# Shaping a helical minibinder against a ParD family antitoxin

A tryptophan on one of the target's helices, with a methionine beside it and acidic side chains a turn away in either direction, was the landmark of this site. It belonged to a ParD family antitoxin from a type II toxin-antitoxin system of Chloroflexota.

The target sequence, possibly one domain of the full protein, was: MNAALDKTIPILIEPLVQMGIYGSQEEALKNLVLRHVQEQIDEAEQEIARFQKKYGTSFEEWSDSLLGKATIKEEDDWMEWESARDMLESWRRIKADIEQIDVSTNPAGPP

The starting design, a minibinder of 64 residues, was: NKKSKKLKELFIEAFIKKVVFPILKPIFDIYRKFFPFSGEDFIETYRILKPILVKKLLKIALKQ

The two are predicted to dock like this:
Amino acid sequence: MNAALDKTIPILIEPLVQMGIYGSQEEALKNLVLRHVQEQIDEAEQEIARFQKKYGTSFEEWSDSLLGKATIKEEDDWMEWESARDMLESWRRIKADIEQIDVSTNPAGPP
Amino acid sequence: NKKSKKLKELFIEAFIKKVVFPILKPIFDIYRKFFPFSGEDFIETYRILKPILVKKLLKIALKQ
């Protein structure tokens, strides 16, 4: 465990709590991580949308149409489209897991 | 602390996936230039190799 890191994280987060943006350091940390995760999701979704518009078909149908006959340019685009779909899946799993973390410190709040 | 370990693995896996593409693309560029994929489909080959590389790198990153 890095003791210097343990002190640095509260120092970086505490101003956000004092400004009233978040109700606690735990809530601030969760939301900052979720913000980063959401940015990754948005980036992947934009890339997927770009390829769907460019080729006018689903990834699955397009992949099937390329089997055994893709040009190098189509292979490059296929790798980029596949990568964006894979990243989207990974970040969505991370988002779901983080959303399940209870950071409430209000004893009168909902269970 | 199983939830924390699972989340760590998911972040590391996402990071590995993000860097594996820049590694694989130059490799396939070299192969496509000098060794055409006669008898094998590029997409099917990529679908087999990427998960293997991600899993191998994940084991290395987790020191397993």

Every structure and outcome here came from a model's prediction of the interface, and none from a laboratory measurement.

That tryptophan was the target's W78, and the binder's second helix met it with F42, I43, Y46 and R47. The binder's first helix ran along the target from a hydrophobic patch around W91, I94 and I98 to the acidic pair E75 and D76. A script chose the substitutions, and each variant was built on and compared with the best design so far, which we will call the working design.

## K to N at position 6

We begin in the first helix, where K to N at position 6 scored about level with the starting design. The lysine had formed a salt bridge with the target's D97, whereas the shorter, neutral asparagine found no lasting partner. That bridge apparently contributed little, and the starting design stayed in place.

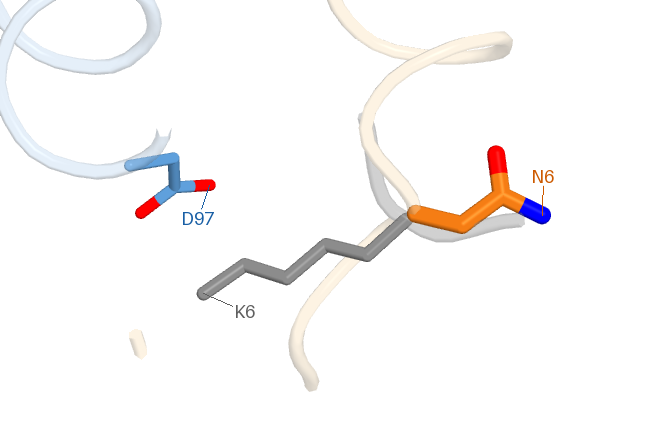
K to N at position 6 beside the target's D97, with the old side chain in gray, the new one in orange and the target residue in blue. In every panel, a dashed line is a polar contact in that particular model; only those that persist from model to model count as bonds in the text.

## A to Y at position 14

Two turns along, A to Y at position 14 left predicted affinity essentially unchanged. Alanine had touched the target's W91, and the tyrosine reached M87 and S90 as well. Elsewhere, the binder's K17 gained contact with M87, while its K25 lost a salt bridge to D76. There seemed to be room for a ring but no net reward, so alanine stayed.

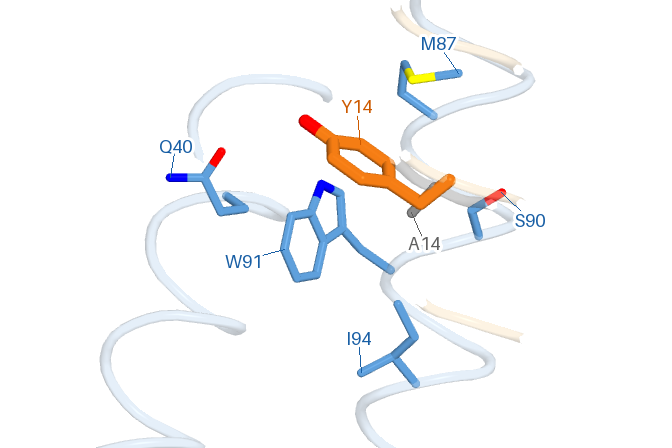
A to Y at position 14, with the target's M87, S90, W91 and I94.

## F to K at position 11

The substitution F to K at position 11 was computed to be unfavorable. Phenylalanine had sat among the target's V37, W91, I94 and I98, and with lysine the model could not place the binder reliably. A likely reason was the cost of taking a charged group out of water and into hydrophobic surroundings.

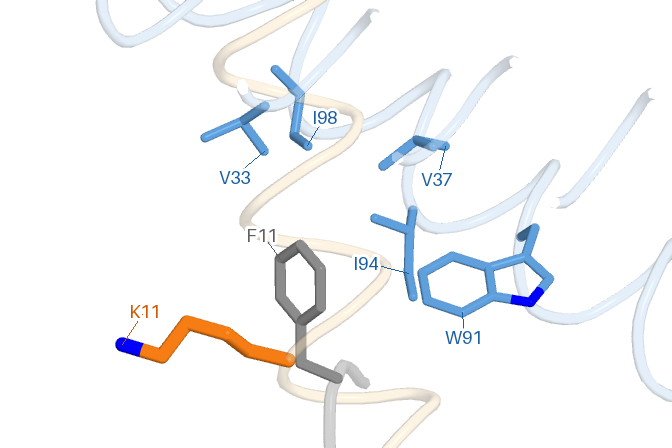
F to K at position 11, overlaid on the earlier pose, among the target's V33, V37, W91, I94 and I98.

## L to R at position 7

With L to R at position 7, the variant scored below the working design. Leucine had rested against the target's I98, and the arginine variant had no dependable binding arrangement. We therefore had no new contacts to read, although a long, charged side chain may have fitted poorly at the edge of the hydrophobic patch.

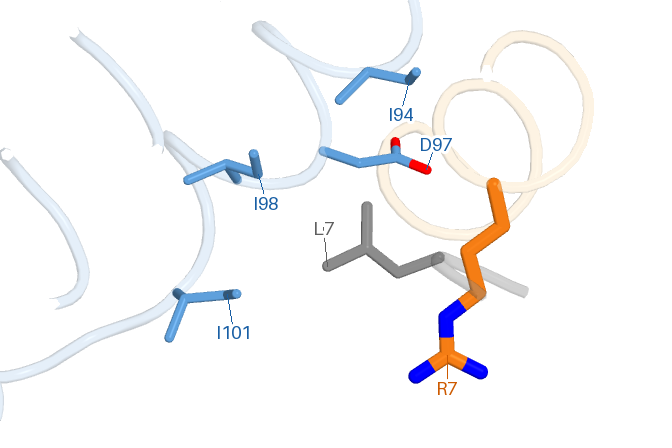
L to R at position 7, superimposed on the earlier pose, near the target's I94, D97, I98 and I101.

## L to F at position 10, R to Y at 32, E to D at 44 and K to S at 50

The next variant combined L to F at position 10, R to Y at position 32, E to D at position 44 and K to S at position 50, and the predicted effect was negative. The binder's L10 had touched the target's I94, its R32 had paired with E75 and D76, and its K50 with E82 and D86, while its E44 had no regular partner. Afterward, the placement was uncertain. Removing positive charges opposite acids was a plausible cause, but no single substitution could be blamed.

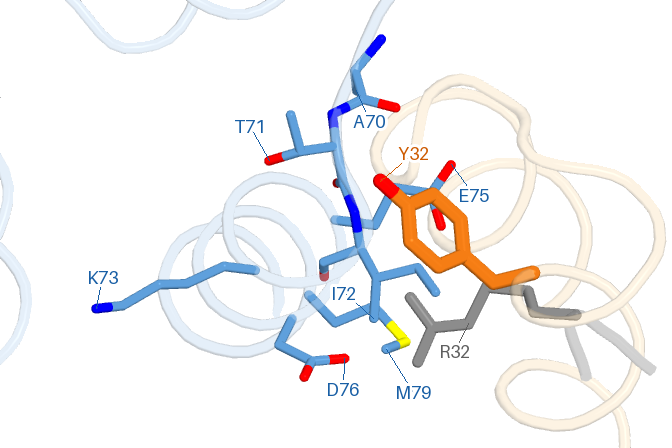
R to Y at position 32, overlaid on the earlier pose, with the target's I72, E75, D76 and M79.

## A to P at position 14, I to V at 16, F to G at 37 and D to N at 41

Together, A to P at position 14, I to V at position 16, F to G at position 37 and D to N at position 41 were computed to be roughly neutral. Proline kept alanine's contact with the target's W91 and added I94. The other positions, including 37 in the binder's loop, had no persistent contact before or after.

Nearby packing shifted, with the binder's L7 leaving the target's I98 and its F11 trading W91 for V33. Proline usually strains a helix, yet no net penalty appeared. None of these substitutions was carried forward.

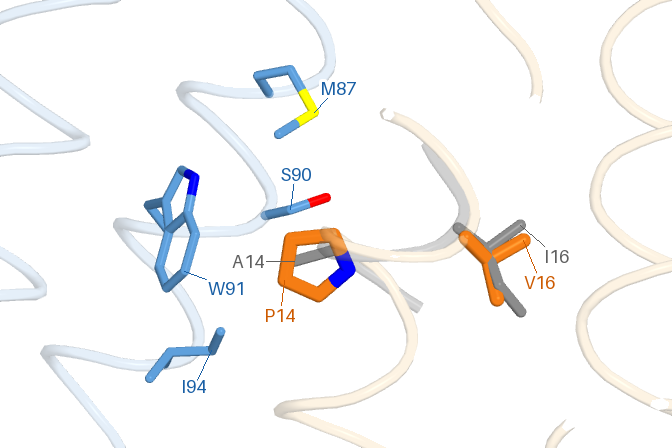
A to P at position 14 and I to V at position 16, with the target's M87, S90, W91 and I94.

## D to K at position 29

Late in the first helix, D to K at position 29 scored far above the working design. The aspartate had sat close to the target's D76, negative against negative, and lysine formed a salt bridge with that same residue. One substitution had apparently removed a repulsion and supplied an attraction.

Notice how the neighbors responded: the binder's R32 gave up its bridge to D76, and its K25 gained one to E80. The positive side chains were now spread along the target's acidic stretch. This variant became the working design, carrying K29 forward.

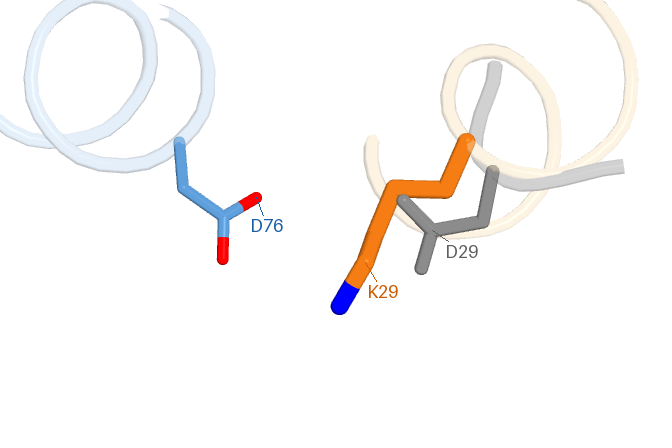
D to K at position 29, opposite the target's D76.

## Y to V at position 46

In the second helix, Y to V at position 46 lowered predicted affinity. Tyrosine had lain against the target's W78 and M79, but valine reached only W78. The binder's F21 also lost its packing with E80 and S83, and its R32 with E75. The small, branched side chain probably left this part of the interface underfilled.

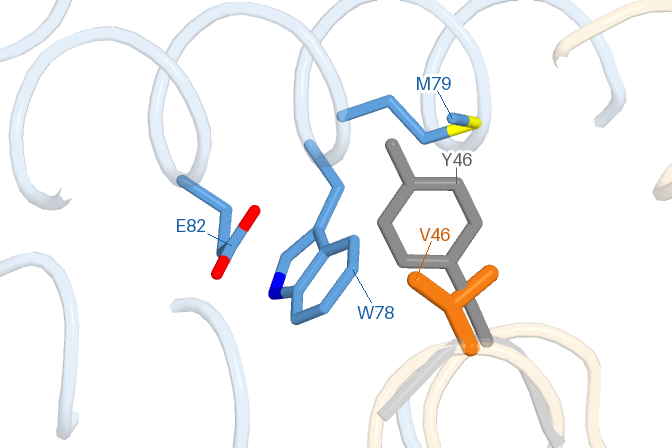
Y to V at position 46, with the target's W78, M79 and E82.

## F to Y at position 11

Back at the hydrophobic patch, F to Y at position 11 made no appreciable difference to the prediction. Tyrosine held on to the target's W91 and I94 but let go of V37 and I98, while the binder's I43 picked up S63. Set beside the lysine result, this suggested that an aromatic ring against W91 and I94 was sufficient. The working design kept phenylalanine.

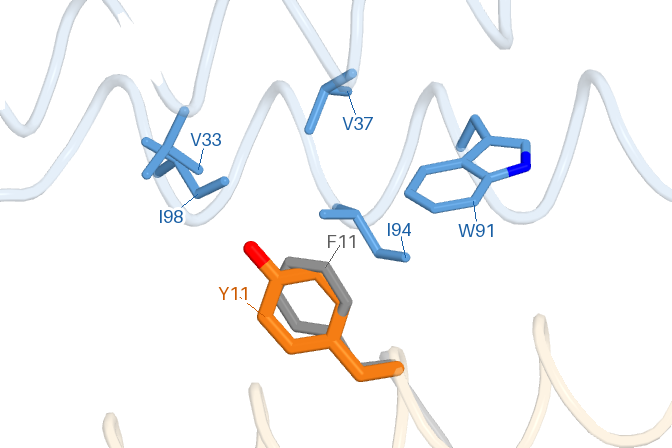
F to Y at position 11, among the target's V33, V37, W91, I94 and I98.

## F to R at position 21

By the model, F to R at position 21 made the design less likely to bind. Phenylalanine had covered the target's M79, E80 and S83. Arginine made a salt bridge with E80 and a hydrogen bond to S83, which sounds attractive, but it no longer touched M79. The new polar contacts seemingly failed to repay the loss of the ring's packing.

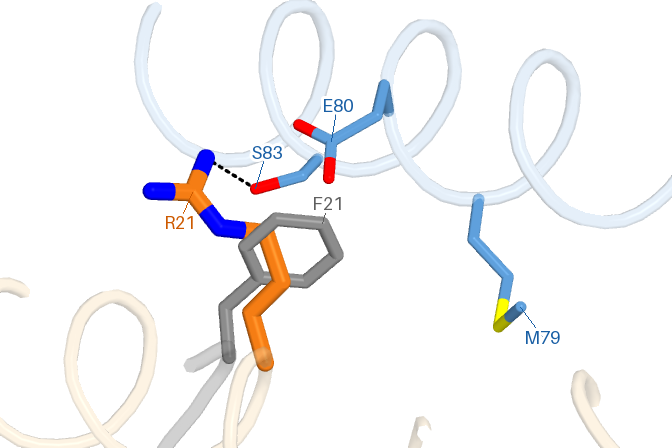
F to R at position 21, facing the target's M79, E80 and S83.

## K to Q at position 17

The predicted effect of K to Q at position 17 was strongly negative. Lysine had lain against the target's D86, forming a salt bridge with it and a hydrogen bond to S90. Glutamine preserved only the hydrogen bond, which pointed to the charge as the valuable feature. Other contacts moved too, including those of the binder's D41, which came away from the target's loop at L67 and G68.

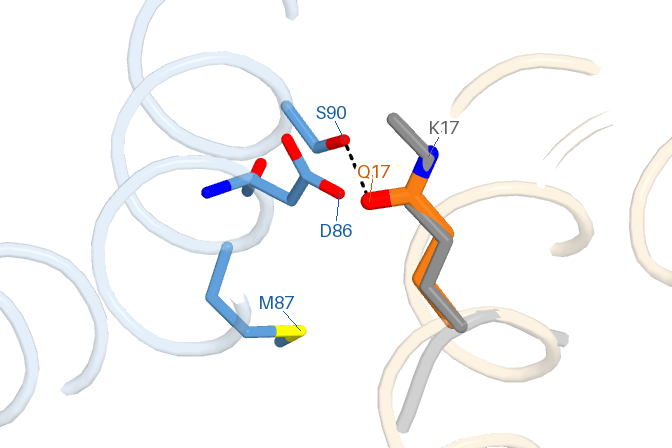
K to Q at position 17, with the target's D86, M87 and S90.

## Y to H at position 46

A variant with Y to H at position 46 scored below the working design. Histidine retained tyrosine's contacts with the target's W78 and M79 and added E82, so the local contacts did not explain the drop. As with valine, the binder's R32 stopped packing against E75. Taken together, the two replacements suggested a preference for tyrosine's larger ring.

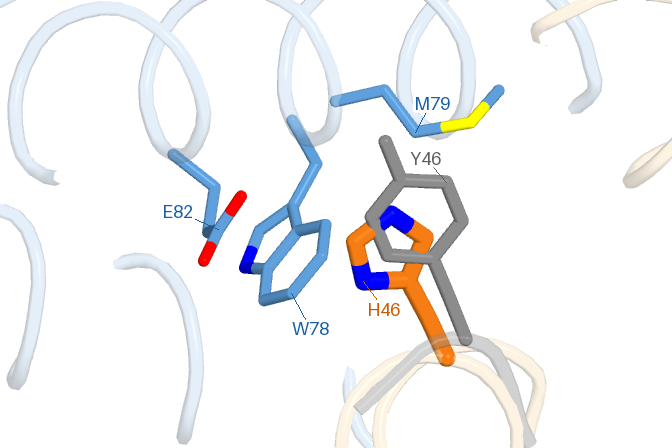
Y to H at position 46, beside the target's W78, M79 and E82.

## K to E at position 17, F to M at 21, K to R at 25 and R to Q at 47

Combining K to E at position 17, F to M at position 21, K to R at position 25 and R to Q at position 47 gave much lower predicted affinity. The original residues had engaged the target from D76 to S90, including W78 and M79, and the model could not settle the variant in place. Glutamate facing the target's D86 was a reasonable suspect, given the glutamine result, although its effect was not isolated.

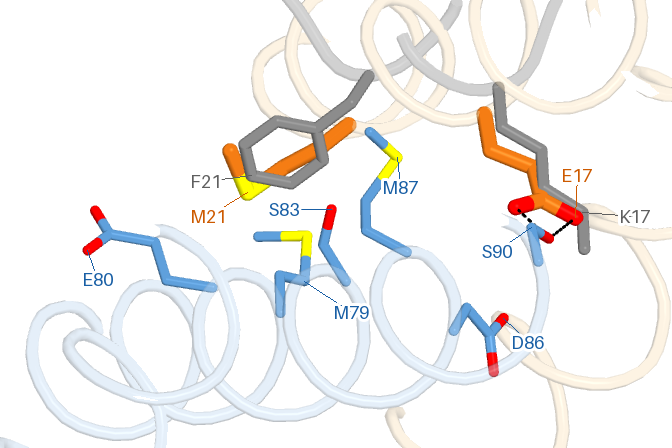
K to E at position 17 and F to M at position 21, with the target's M79, E80, S83, D86 and S90.

## L to W at position 7, K to R at 25, F to M at 28 and R to W at 32

The set of L to W at position 7, K to R at position 25, F to M at position 28 and R to W at position 32 was computed to be highly unfavorable. The binder's L7 had met the target's I98, its F28 had grazed M79, and its K25 and R32 had bridged to E80 and E75, respectively. No reliable complex emerged. The bulky tryptophans or the lost charge at position 32 might have been responsible.

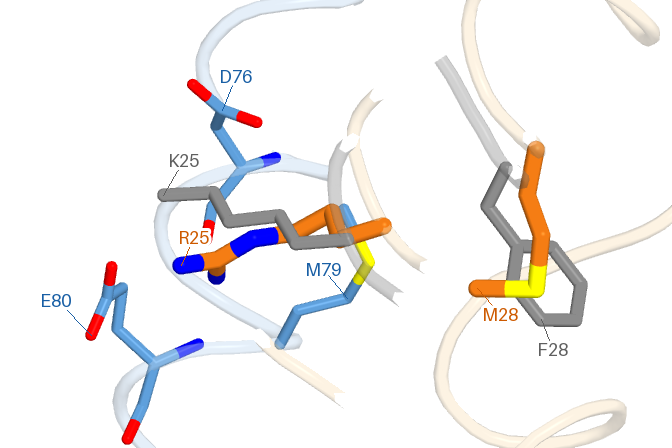
K to R at position 25 and F to M at position 28, overlaid on the earlier pose, near the target's D76, M79 and E80.

## K to Y at position 6, L to S at 10, D to E at 41 and K to M at 50

With K to Y at position 6, L to S at position 10, D to E at position 41 and K to M at position 50, the variant scored far below the working design. Beforehand, the binder's K6 had paired with the target's D97, its L10 had touched R93 and I94, its D41 had met L67 and G68, and its K50 had bridged E82 and D86. The new geometry was uncertain. Since position 6 had tolerated losing its charge, suspicion fell more naturally on the lost leucine or K50, without proof for either.

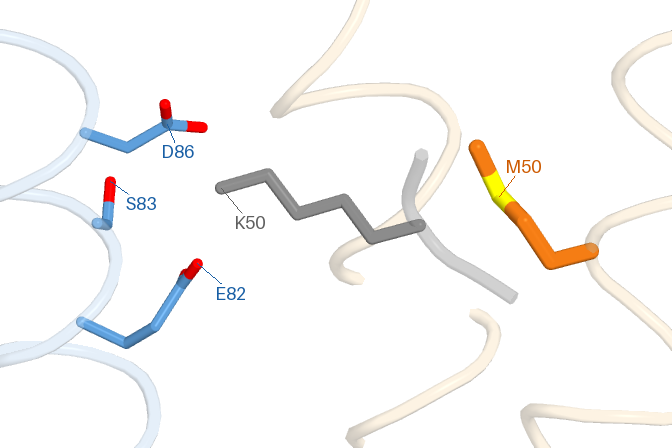
K to M at position 50, superimposed on the earlier pose, with the target's E82, S83 and D86.

## K to F at position 18, R to Y at 32, F to L at 42 and I to V at 43

Next came K to F at position 18, R to Y at position 32, F to L at position 42 and I to V at position 43, a variant the model found much less likely to bind. The binder's K18 had hydrogen-bonded to the target's Q40 and its R32 had paired with E75, while its F42 and I43 had covered a surface including L66, L67, W78 and M79. Thinner packing and lost charge could both have mattered, but there was no trustworthy structure to inspect.

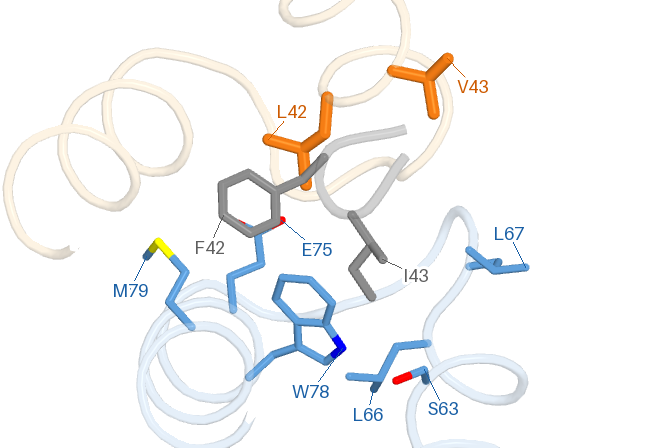
I to V at position 43 and F to L at position 42, overlaid on the earlier pose, with the target's L66, L67, E75, W78 and M79.

## K to E at position 50

On its own, K to E at position 50 sharply lowered predicted affinity. Lysine's salt bridges to the target's E82 and D86 vanished, leaving glutamate near the like charge of D86. A new bridge from the binder's K18 to the target's E43 evidently did not compensate. We can read this as the mirror image of position 29, with attraction turned into repulsion, and it fitted the earlier combinations that removed K50.

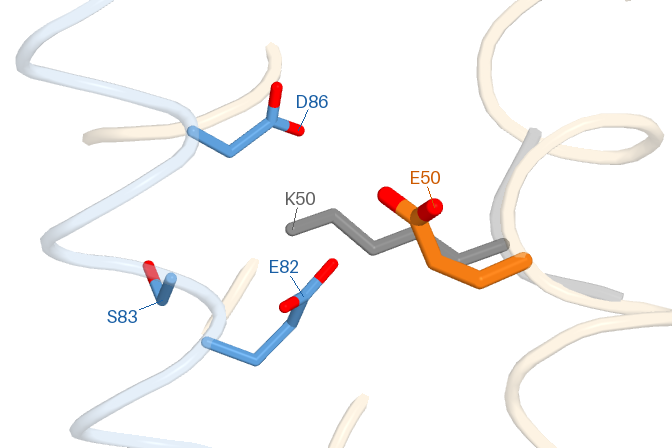
K to E at position 50, opposite the target's E82, S83 and D86.

## K to M at position 18, F to Y at 21, R to V at 32 and I to R at 43

For K to M at position 18, F to Y at position 21, R to V at position 32 and I to R at position 43, the predicted effect was large and negative. The binder's M18 touched the target's W91 in place of Q40, and its Y21 moved from M79, E80 and S83 to D86 and M87. Its V32 only brushed I72, while its R43 took over the bridge to E75, staying against L66 and W78 but leaving L67. The new contacts apparently could not replace the old ones, though the cost could not be assigned to one position.

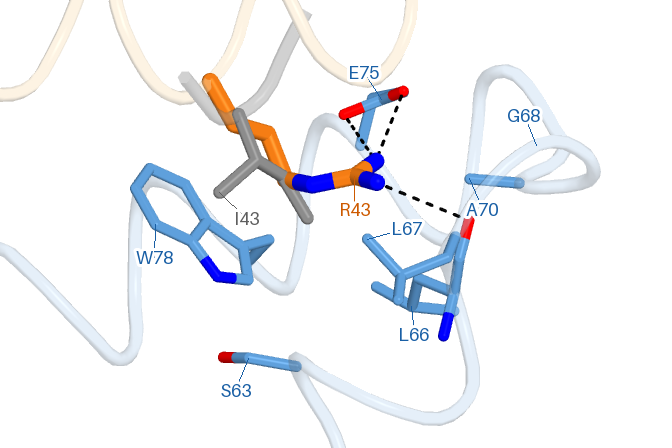
I to R at position 43, with the target's L66, L67, E75 and W78.

## K to R at position 6, K to R at 8, F to Y at 11 and E to K at 40

The combination of K to R at position 6, K to R at position 8, F to Y at position 11 and E to K at position 40 was computed to be favorable. The binder's R6 preserved the bridge to the target's D97, position 8 remained without a steady partner, and Y11 again kept W91 and I94 while releasing V37 and I98.

Unlike the glutamate before it, the binder's K40 lay against the target's L67 and made a hydrogen bond with it, backbone to backbone, as the binder's D41 left that loop. The binder's R32 also gained a hydrogen bond to the backbone of A70, its F42 reached W78, and its I43 traded L66 for S63. A better fit at the loop or a more positive charge may have helped, but only the tyrosine had been tried alone, with a neutral result. All four substitutions were kept.

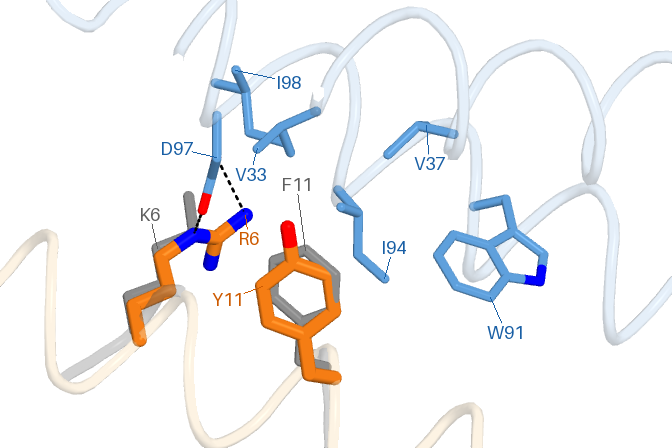
F to Y at position 11 and K to R at position 6, with the target's V37, W91, I94, D97 and I98.

## The resulting design and what the target wanted

That variant was the best overall, with a confidently modelled interface and predicted affinity far higher than at the start. It differed from the starting design by R6, R8, Y11, K29 and K40.

Its sequence was: NKKSKRLRELYIEAFIKKVVFPILKPIFKIYRKFFPFSGKDFIETYRILKPILVKKLLKIALKQ

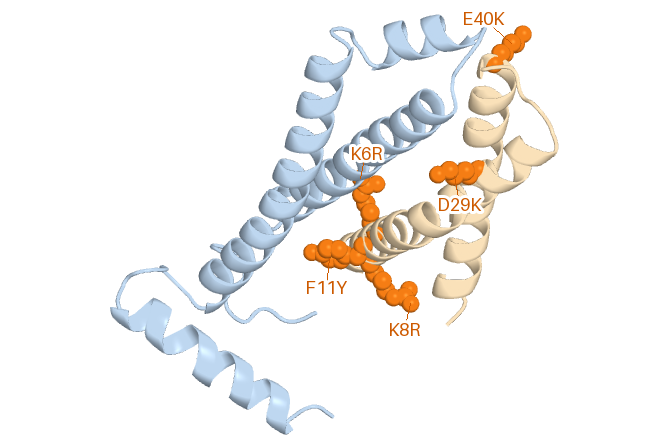
The whole final complex, with the target in pale blue, the binder in pale orange and the side chains that differ from the start as orange spheres.

So what did this target want? Above all, the predictions favored positive side chains opposite its acids. The clearest cases were the binder's K29 facing D76, its K17 facing D86, and its K50 facing E82 and D86. The binder's K25 and R32 extended that pattern to E80 and E75, although neither was changed alone, while the bridge from position 6 appeared dispensable.

Between those charges, the predictions favored aromatic packing: phenylalanine or tyrosine at position 11 against the target's W91 and I94, phenylalanine at 21 against M79, and tyrosine at 46 against W78 and M79. Leucine was preferred to arginine at position 7. The binder's L10, F42 and I43 completed the hydrophobic face, though they were varied only in combinations.

The things to avoid, by the model, were acids facing the target's acids, loss of the positive charge at 17 or 50, smaller side chains at 46, and charged replacements at 7, 11 or 21, even when a new salt bridge was on offer.